Minibinder substitutions against a DUF302 domain-containing protein from Deinococcus

A leucine on one of the target's helices lay at the middle of the site, with a threonine and an alanine on the same face and charged residues around the edges. Past the end of that helix, a glycine led into a strand. The target was a DUF302 domain-containing protein from Deinococcus, possibly just one domain of it, and the binder was a helical minibinder of 82 residues. Every structure and outcome described here was computed, and none was measured.

Target sequence: MTDFALKRTVEADVDAVLERLKTALLAEGLGVLYSLEFSDIIAEKTGHQLPNRVVGFGVCSPDLARQALEFDPSIAALLPCGAFVIGTQNGTEVGFLDPALALGLTGNEALGPLGDQAKTMFQRVLAAV

Starting binder sequence: PTLQERVLSEMYKIIAFYDREKARRYAEEFLERSGGLKSLEDAAEVAGELMAEFAVEEFGGDREEAKALLKAAIIRAVRENQ

Predicted complex (target, then binder):
Amino acid sequence: MTDFALKRTVEADVDAVLERLKTALLAEGLGVLYSLEFSDIIAEKTGHQLPNRVVGFGVCSPDLARQALEFDPSIAALLPCGAFVIGTQNGTEVGFLDPALALGLTGNEALGPLGDQAKTMFQRVLAAV
Amino acid sequence: PTLQERVLSEMYKIIAFYDREKARRYAEEFLERSGGLKSLEDAAEVAGELMAEFAVEEFGGDREEAKALLKAAIIRAVRENQ
């Protein structure tokens, strides 16, 4: 399976990780545009209980998004950048869609530096949680 | 721009993403508390304290952990914009 996510497991519960994640995002000038309790939504709509609590987020860097959209407005299909927090037996897994991989889907090598900048930013966030 | 102004600008940008009115109030408090400070470390200490207060109010969590992270972020941002 191709690894599409930058991720890290943290020895803390989901709620503690969520608090630390939001502060780490703030430190990078990033914000959360939406939050989805996927495990609850799926249980409610299908009756199926996922084995782990799964929270999904849309995260935004307005300046990086501006740069990407000025280059190619169809990049809106890849925004906001997806993030997740998953409660597991071994702790809490936190991660982001790899933005270098995501922008690479466009096939446009000129976006490489922007993807690398976003990846470095998310790696700093993961290190700070 | 002065050291005080550079640190203020970076702190303001970060808070204003979430709440422009609070960013203005924290900017006023930063100016009051940072007058006369001559080092980036000392000015960033004040900014980190204020940003941590904002972060704990908005997101919860530990104030000292938030301050350490946010102070480091301000120092990095100011150095990158020289």

In the starting model, the binder's I14, Y18, F54, F59 and L70 surrounded the target's L26. Binder F17 lay against target L30, G31 and P62, while binder L69 and A73 met the helix around target A27. At the edge, binder R76 formed a salt bridge with target E28. Each mutant was built on and compared with the parent sequence, meaning the best design up to that point.

A73→G likely favored complex formation. In the binder's fourth helix, A73 had rested against the target's A27, which the glycine only grazed. Elsewhere, binder I14 reached target G29, F17 reached target V32, and Y18 moved its hydrogen bond from the backbone of target L30 to that of V32, while binder F59 lost touch with target L26. Glycine usually costs a helix some stability, but removing the methyl group may have let the binder settle differently against the strand. This mutant became the parent sequence.

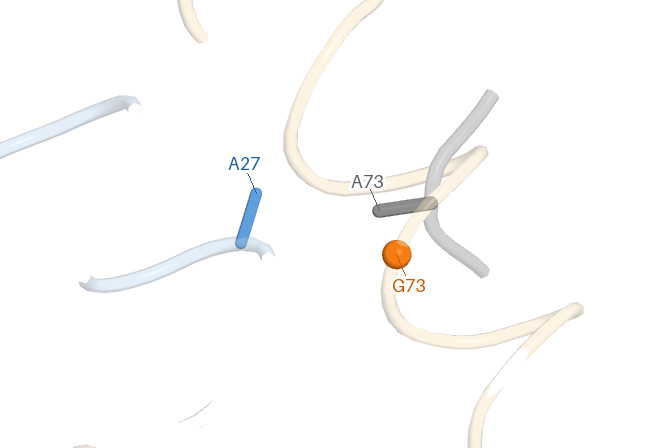
A73→G beside target A27, with the old side chain in gray, the new one in orange and target residues in blue. The close-ups each come from a single predicted structure, whose polar contacts are dashed; the description keeps to bonds found in a majority of the models.

Predicted binding with F54→Y/L70→Y worsened sharply, and no reliable complex emerged. Binder F54, in the third helix, had leaned on target L26, and L70, in the fourth, had covered target T23, L26 and A27. The tyrosines brought hydroxyl groups to a largely nonpolar patch, along with extra bulk at position 70. Either could have been the trouble, and the parent sequence was kept.

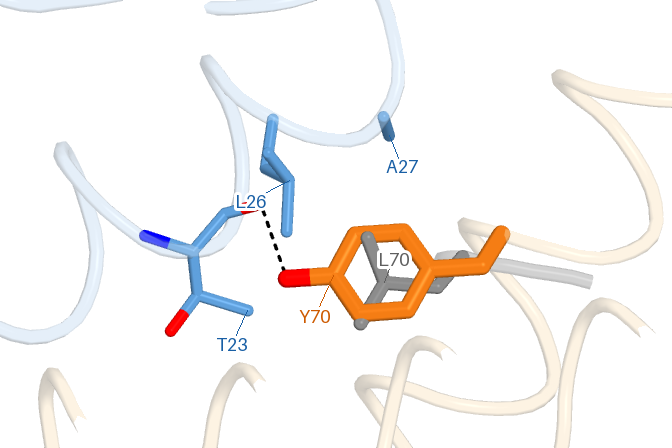
L70→Y with target T23, L26 and A27.

L69→F/L70→R seemed to hurt predicted binding badly, leaving no dependable pose. Binder L69 had fitted against target T23, A24 and A128, next to L70 on the central patch. A rigid ring may have been too large for the first site, and arginine would have carried a charge into the second, but their effects could not be separated. Neither was retained.

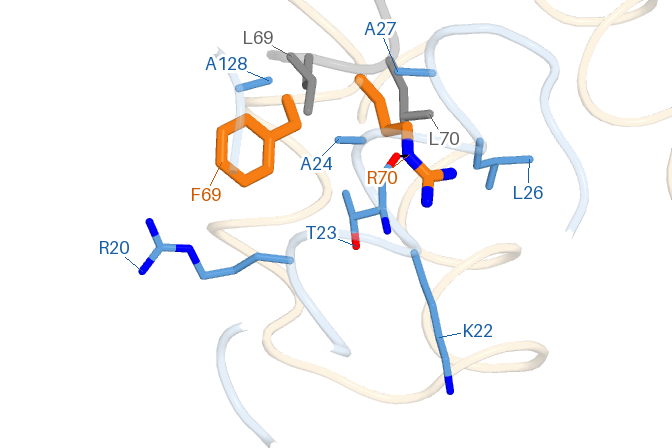
L69→F/L70→R among target residues including T23, A24, L26, A27 and A128.

L69→A likely disfavored complex formation by a wide margin and was dropped. Where the binder's leucine had nestled against target T23, A24 and A128, alanine only brushed T23 and A27. Alanine suits a helix well, so the loss probably came from the missing nonpolar bulk. These target side chains are short, and the binder apparently had to supply the reach.

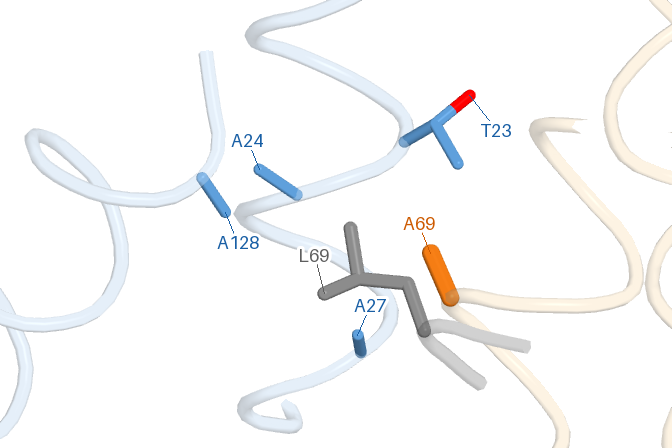
L69→A with target T23, A24, A27 and A128.

Modelled binding with A55→M fell steeply, and the binder could not be placed with confidence. A55, in its third helix, had made only glancing contact with target T23 and L26. Such light contact might look like room to grow, but the result suggested a space too tight for methionine. The alanine stayed.

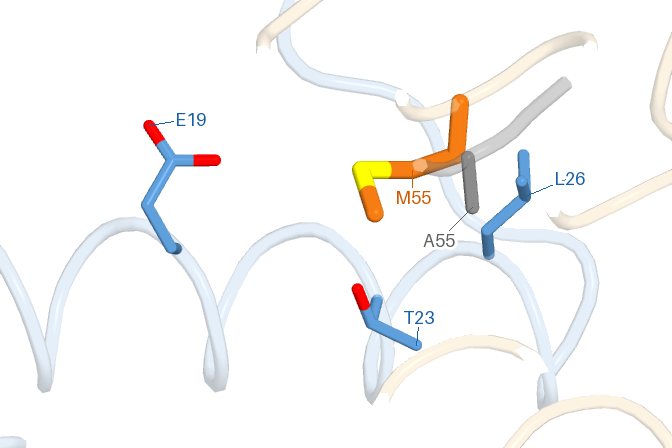
A55→M near target E19, T23 and L26.

F59→N appeared very harmful to predicted binding and was not kept. Asparagine still touched target K22, as the phenylalanine in the binder's third helix had. However, binder F17 lost target V32, and Y18 regained a hydrogen bond to the target's L30 backbone. A small amide is a poor replacement for a ring against the hydrocarbon stem of a lysine, and the changes near the strand hinted that the binder had shifted.

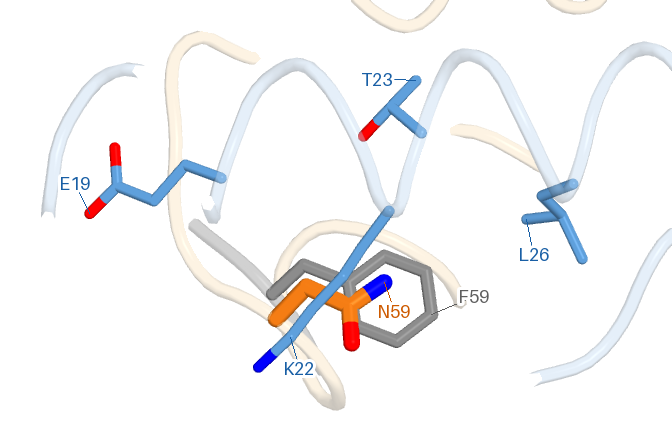
F59→N with target E19, K22, T23 and L26.

R25→E/E65→R likely favored complex formation. Position 25, in the binder's second helix, had no lasting target contact with either residue. In the fourth helix, E65 had hardly reached target R20, whereas the new arginine lay along it and hydrogen-bonded to the backbone of target A128. Binder L69 lost its hold on target A24. The added contacts may have outweighed the cost of bringing positive charges together, although this pair alone could not show which substitution mattered. Both entered the parent sequence.

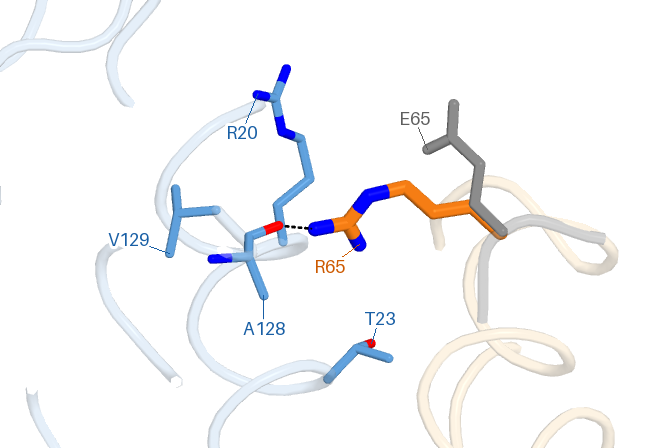
E65→R with target R20, T23, A128 and V129.

Computed binding with L69→N worsened greatly. In this parent the binder's leucine only skimmed target T23, A27 and A128, and asparagine kept faint contact with A27 and A128 alone. Binder R65 gained a hydrogen bond to the backbone of target V129, without rescuing the mutant. As with alanine, the result suggested that position 69 needed a sizeable nonpolar side chain, even when its contacts looked light. Leucine was retained.

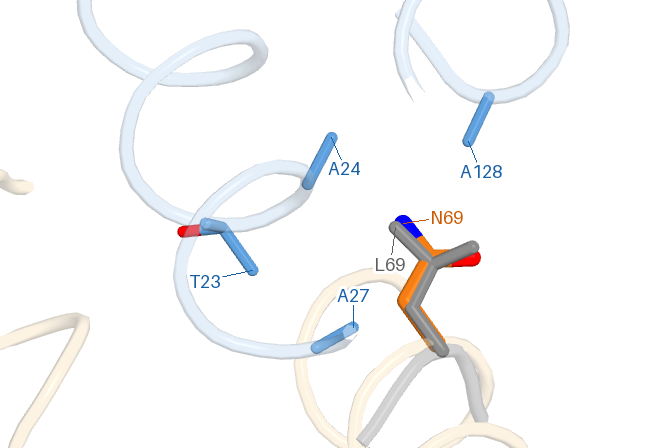
L69→N with target T23, A24, A27 and A128.

F59→Y/R65→Y seemed to do substantial harm to predicted binding. Binder Y59 still met target K22, while Y65 lay on target R20 and T23 and preserved the hydrogen bond to the A128 backbone. Binder L69 settled onto target T23 and A24, and Y18 again bonded to the target's L30 backbone. Against that, F17 lost target V32, and the backbone of binder G61 lost a hydrogen bond to target E19. The changes at the strand resembled those with F59→N, but the contacts did not clearly explain so large a drop. The pair was discarded.

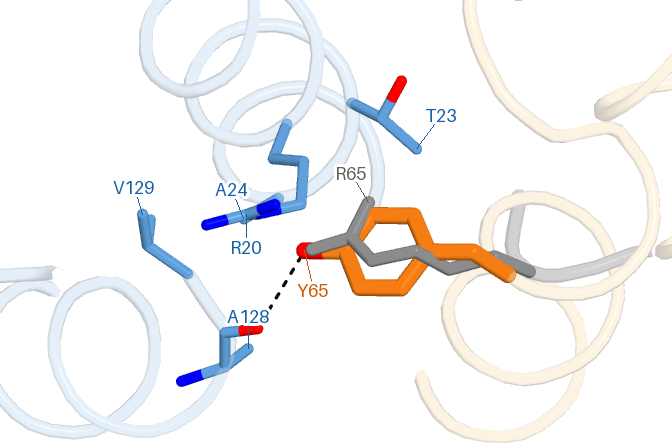
R65→Y with target R20, T23, A24, A128 and V129.

F59→Y/G61→N likely disfavored complex formation strongly, and no trustworthy pose was found. Binder F59 had rested on target K22, and G61, in the loop between the third and fourth helices, had offered its backbone to target E19. Glycine can adopt backbone angles that are difficult for other residues, so the loop may have been strained, though the tyrosine could equally have been responsible. The parent sequence stood.

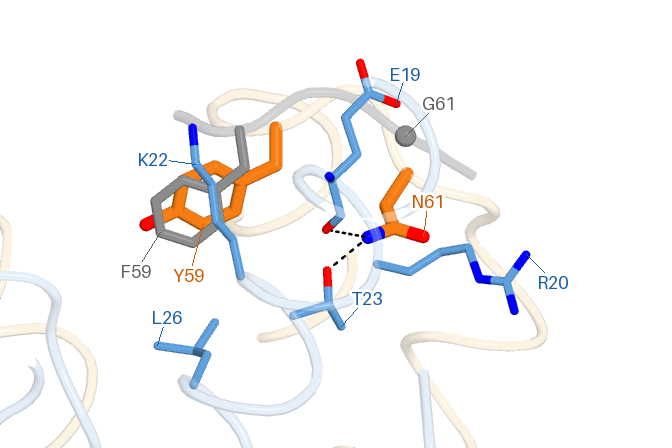
F59→Y/G61→N with target E19, R20, K22, T23 and L26.

Expected binding with A55→E/A66→V deteriorated severely, with no convincing placement of the binder. Both binder alanines had just touched target T23, and A55 had also grazed L26. Glutamate added size and charge where methionine had already fared poorly, while valine added a branched side chain less suited to the fourth helix. Crowding was a plausible cause, and neither substitution was carried forward.

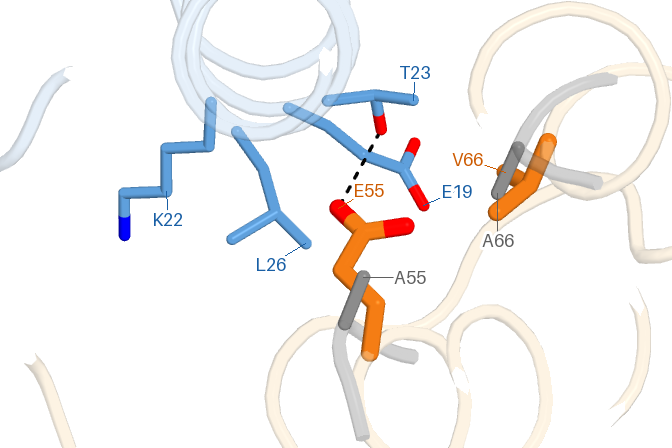
A55→E/A66→V with target E19, K22, T23 and L26.

E80→D seemed not to matter for predicted binding. Near the end of the binder's fourth helix, E80 had only fleetingly met target R124, and the shorter aspartate made no persistent contact. The opposite charges apparently contributed little as a direct pair at this outer edge. The parent sequence kept its glutamate.

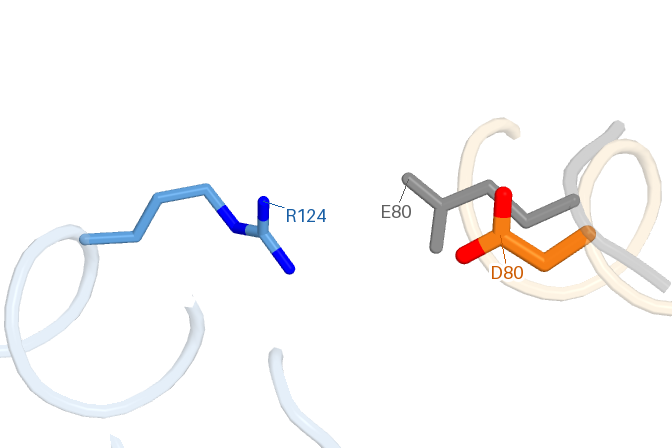
E80→D near target R124.

G61→Y/A66→G likely disfavored complex formation heavily and yielded no reliable pose. A large ring replaced the binder's loop glycine, which had bonded to target E19, and the alanine near target T23 lost its methyl group. A distorted loop or a loosened helix could each have accounted for the result. Both substitutions were set aside.

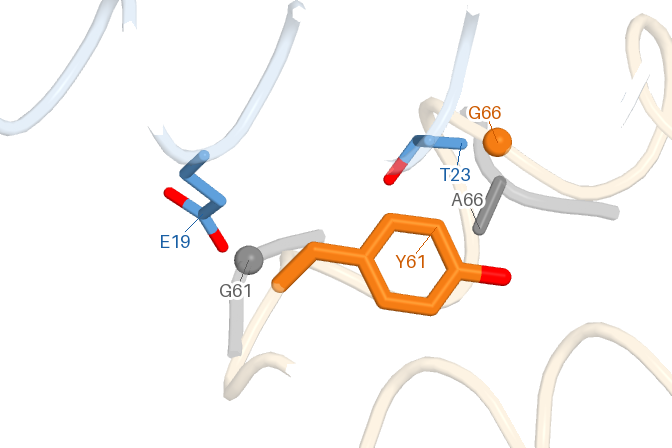
G61→Y/A66→G with target E19 and T23.

Predicted binding with G61→P worsened drastically, again without a credible complex. This mutant changed the binder's loop position alone. Proline restricts the backbone and lacks the amide hydrogen that glycine could donate to target E19. Together with the asparagine and tyrosine mutants, it suggested that the loop depended on glycine's flexibility or small size, and G61 remained.

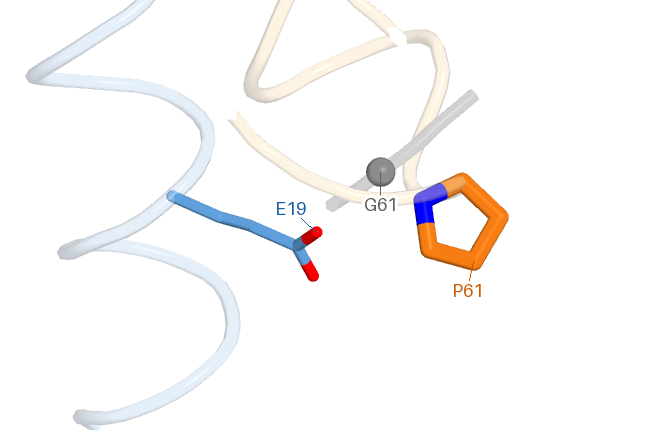
G61→P laid onto the parent's pose, beside target E19.

R76→L appeared to cost a great deal of predicted binding and was rejected. In the binder's fourth helix, R76 had formed a salt bridge with target E28 while lying against the similarly charged R124. Leucine kept contact with R124 and removed the repulsion, and binder L69 gained target T23 and A24, but the salt bridge was gone. Pairing with E28 was evidently worth more than those gains.

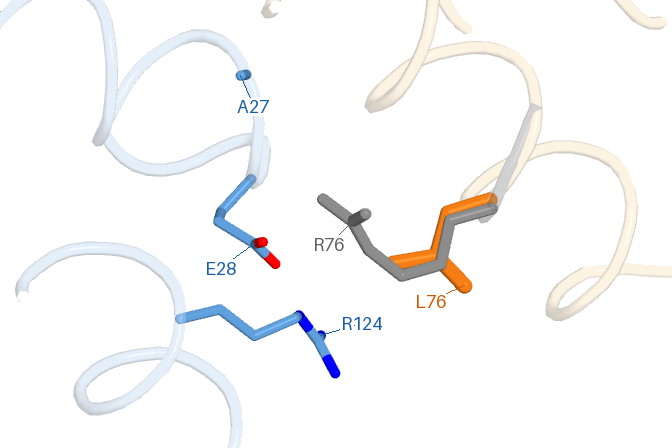
R76→L with target A27, E28 and R124.

R76→N likely disfavored complex formation markedly as well. Asparagine held on to neither target E28 nor R124. Binder L69 again gained target T23 and A24, while F17 lost target V32. Since both a nonpolar and a short polar replacement fared poorly, the position probably needed arginine's combination of length and positive charge. R76 was kept.

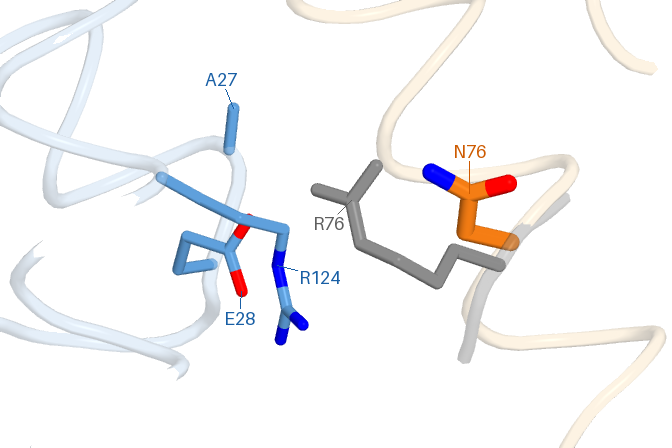
R76→N with target A27, E28 and R124.

Modelled binding with L70→D/E80→D dropped sharply, and no confident complex formed. Binder L70 had covered target T23, L26 and A27, whereas E80 had scarcely reached target R124. Because E80→D alone had made little difference, L70→D was the probable cause. Burying a carboxylate on that patch would mean stripping away its water with no positive partner to compensate. The parent sequence was unchanged.

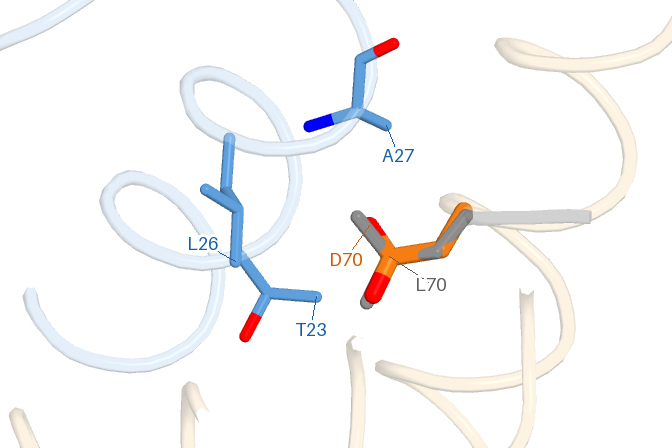
L70→D with target T23, L26 and A27.

R65→Q seemed to hurt predicted binding, though less severely. Glutamine kept neither the arginine's contact with target R20 nor its hydrogen bond to the A128 backbone. Binder G61 also lost its bond to target E19, while L69 gained target T23 and A24. This single substitution supported a contribution from R65 itself, probably through its reach, despite the nearby like charge. The arginine stayed.

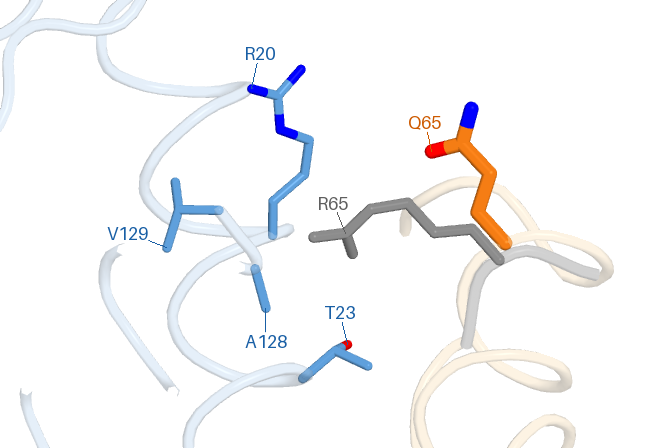
R65→Q with target R20, T23, A128 and V129.

I14→R likely favored complex formation strongly. In the binder's first helix, isoleucine had lain against target L26 and G29. Arginine preserved those contacts and added hydrogen bonds to the backbone of target L26 and A27, while binder F59 gained target T23 and L69 regained A24. Carbonyl groups at the end of a helix often lack partners and welcome a positive donor, so the arginine plausibly capped the target helix while its stem took over the nonpolar contact. This mutant became the parent sequence.

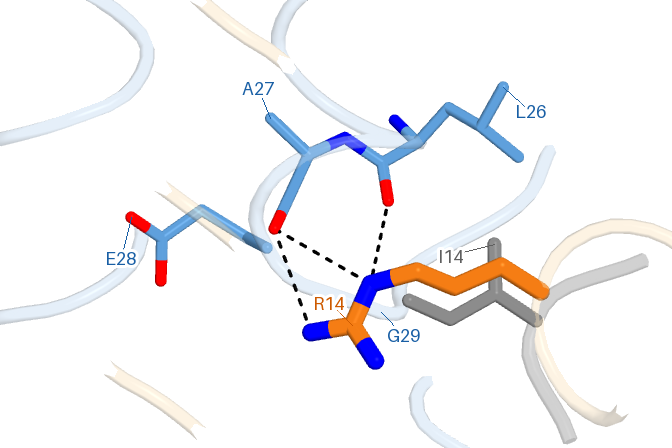
I14→R with target L26, A27, E28 and G29.

That last mutant was the best design overall, carrying I14→R/R25→E/E65→R/A73→G. Its interface was modelled with confidence, and its predicted binding was far better than that of the starting binder.

Final binder sequence: PTLQERVLSEMYKRIAFYDREKAREYAEEFLERSGGLKSLEDAAEVAGELMAEFAVEEFGGDRERAKALLKAGIIRAVRENQ

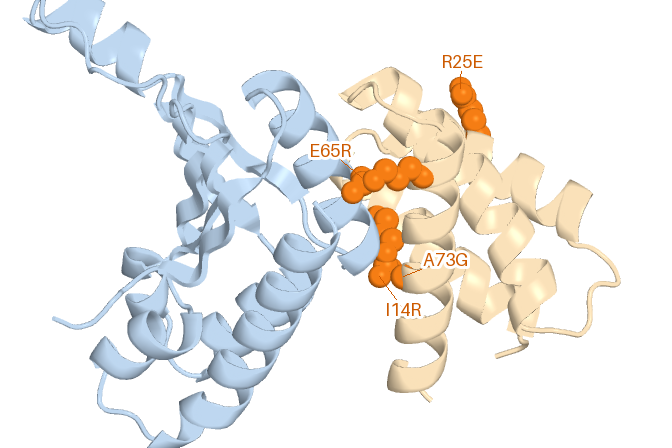
The whole final complex, with the target in pale blue, the binder in pale orange and side chains that differ from the start as orange spheres.

The predictions favored a close nonpolar fit over the target's T23, L26 and A27, supplied by leucines at binder positions 69 and 70 and flanked by phenylalanines at 54 and 59. Binder F17 and Y18 covered the adjoining target strand, with Y18 bonding to the V32 backbone, though neither was varied. Small residues were preferred close to the target helix: alanine at binder position 55, glycine at 73 and glycine in the loop at 61. Alanine at 66 and phenylalanine at 54 were only ever replaced in pairs, so the case for them was weaker.

Around that core, the predictions favored binder arginines with specific partners: R14 for the target's L26 and A27 backbone, R65 for the A128 backbone and R76 for E28. A neighboring target arginine was not reason enough to remove one, and binder position 80 tolerated either acidic residue. The changes to avoid, on these predictions, were charge at binder position 70, small or polar residues at 69, bulk at 55, and any loss of F59, G61 or the salt bridge from R76.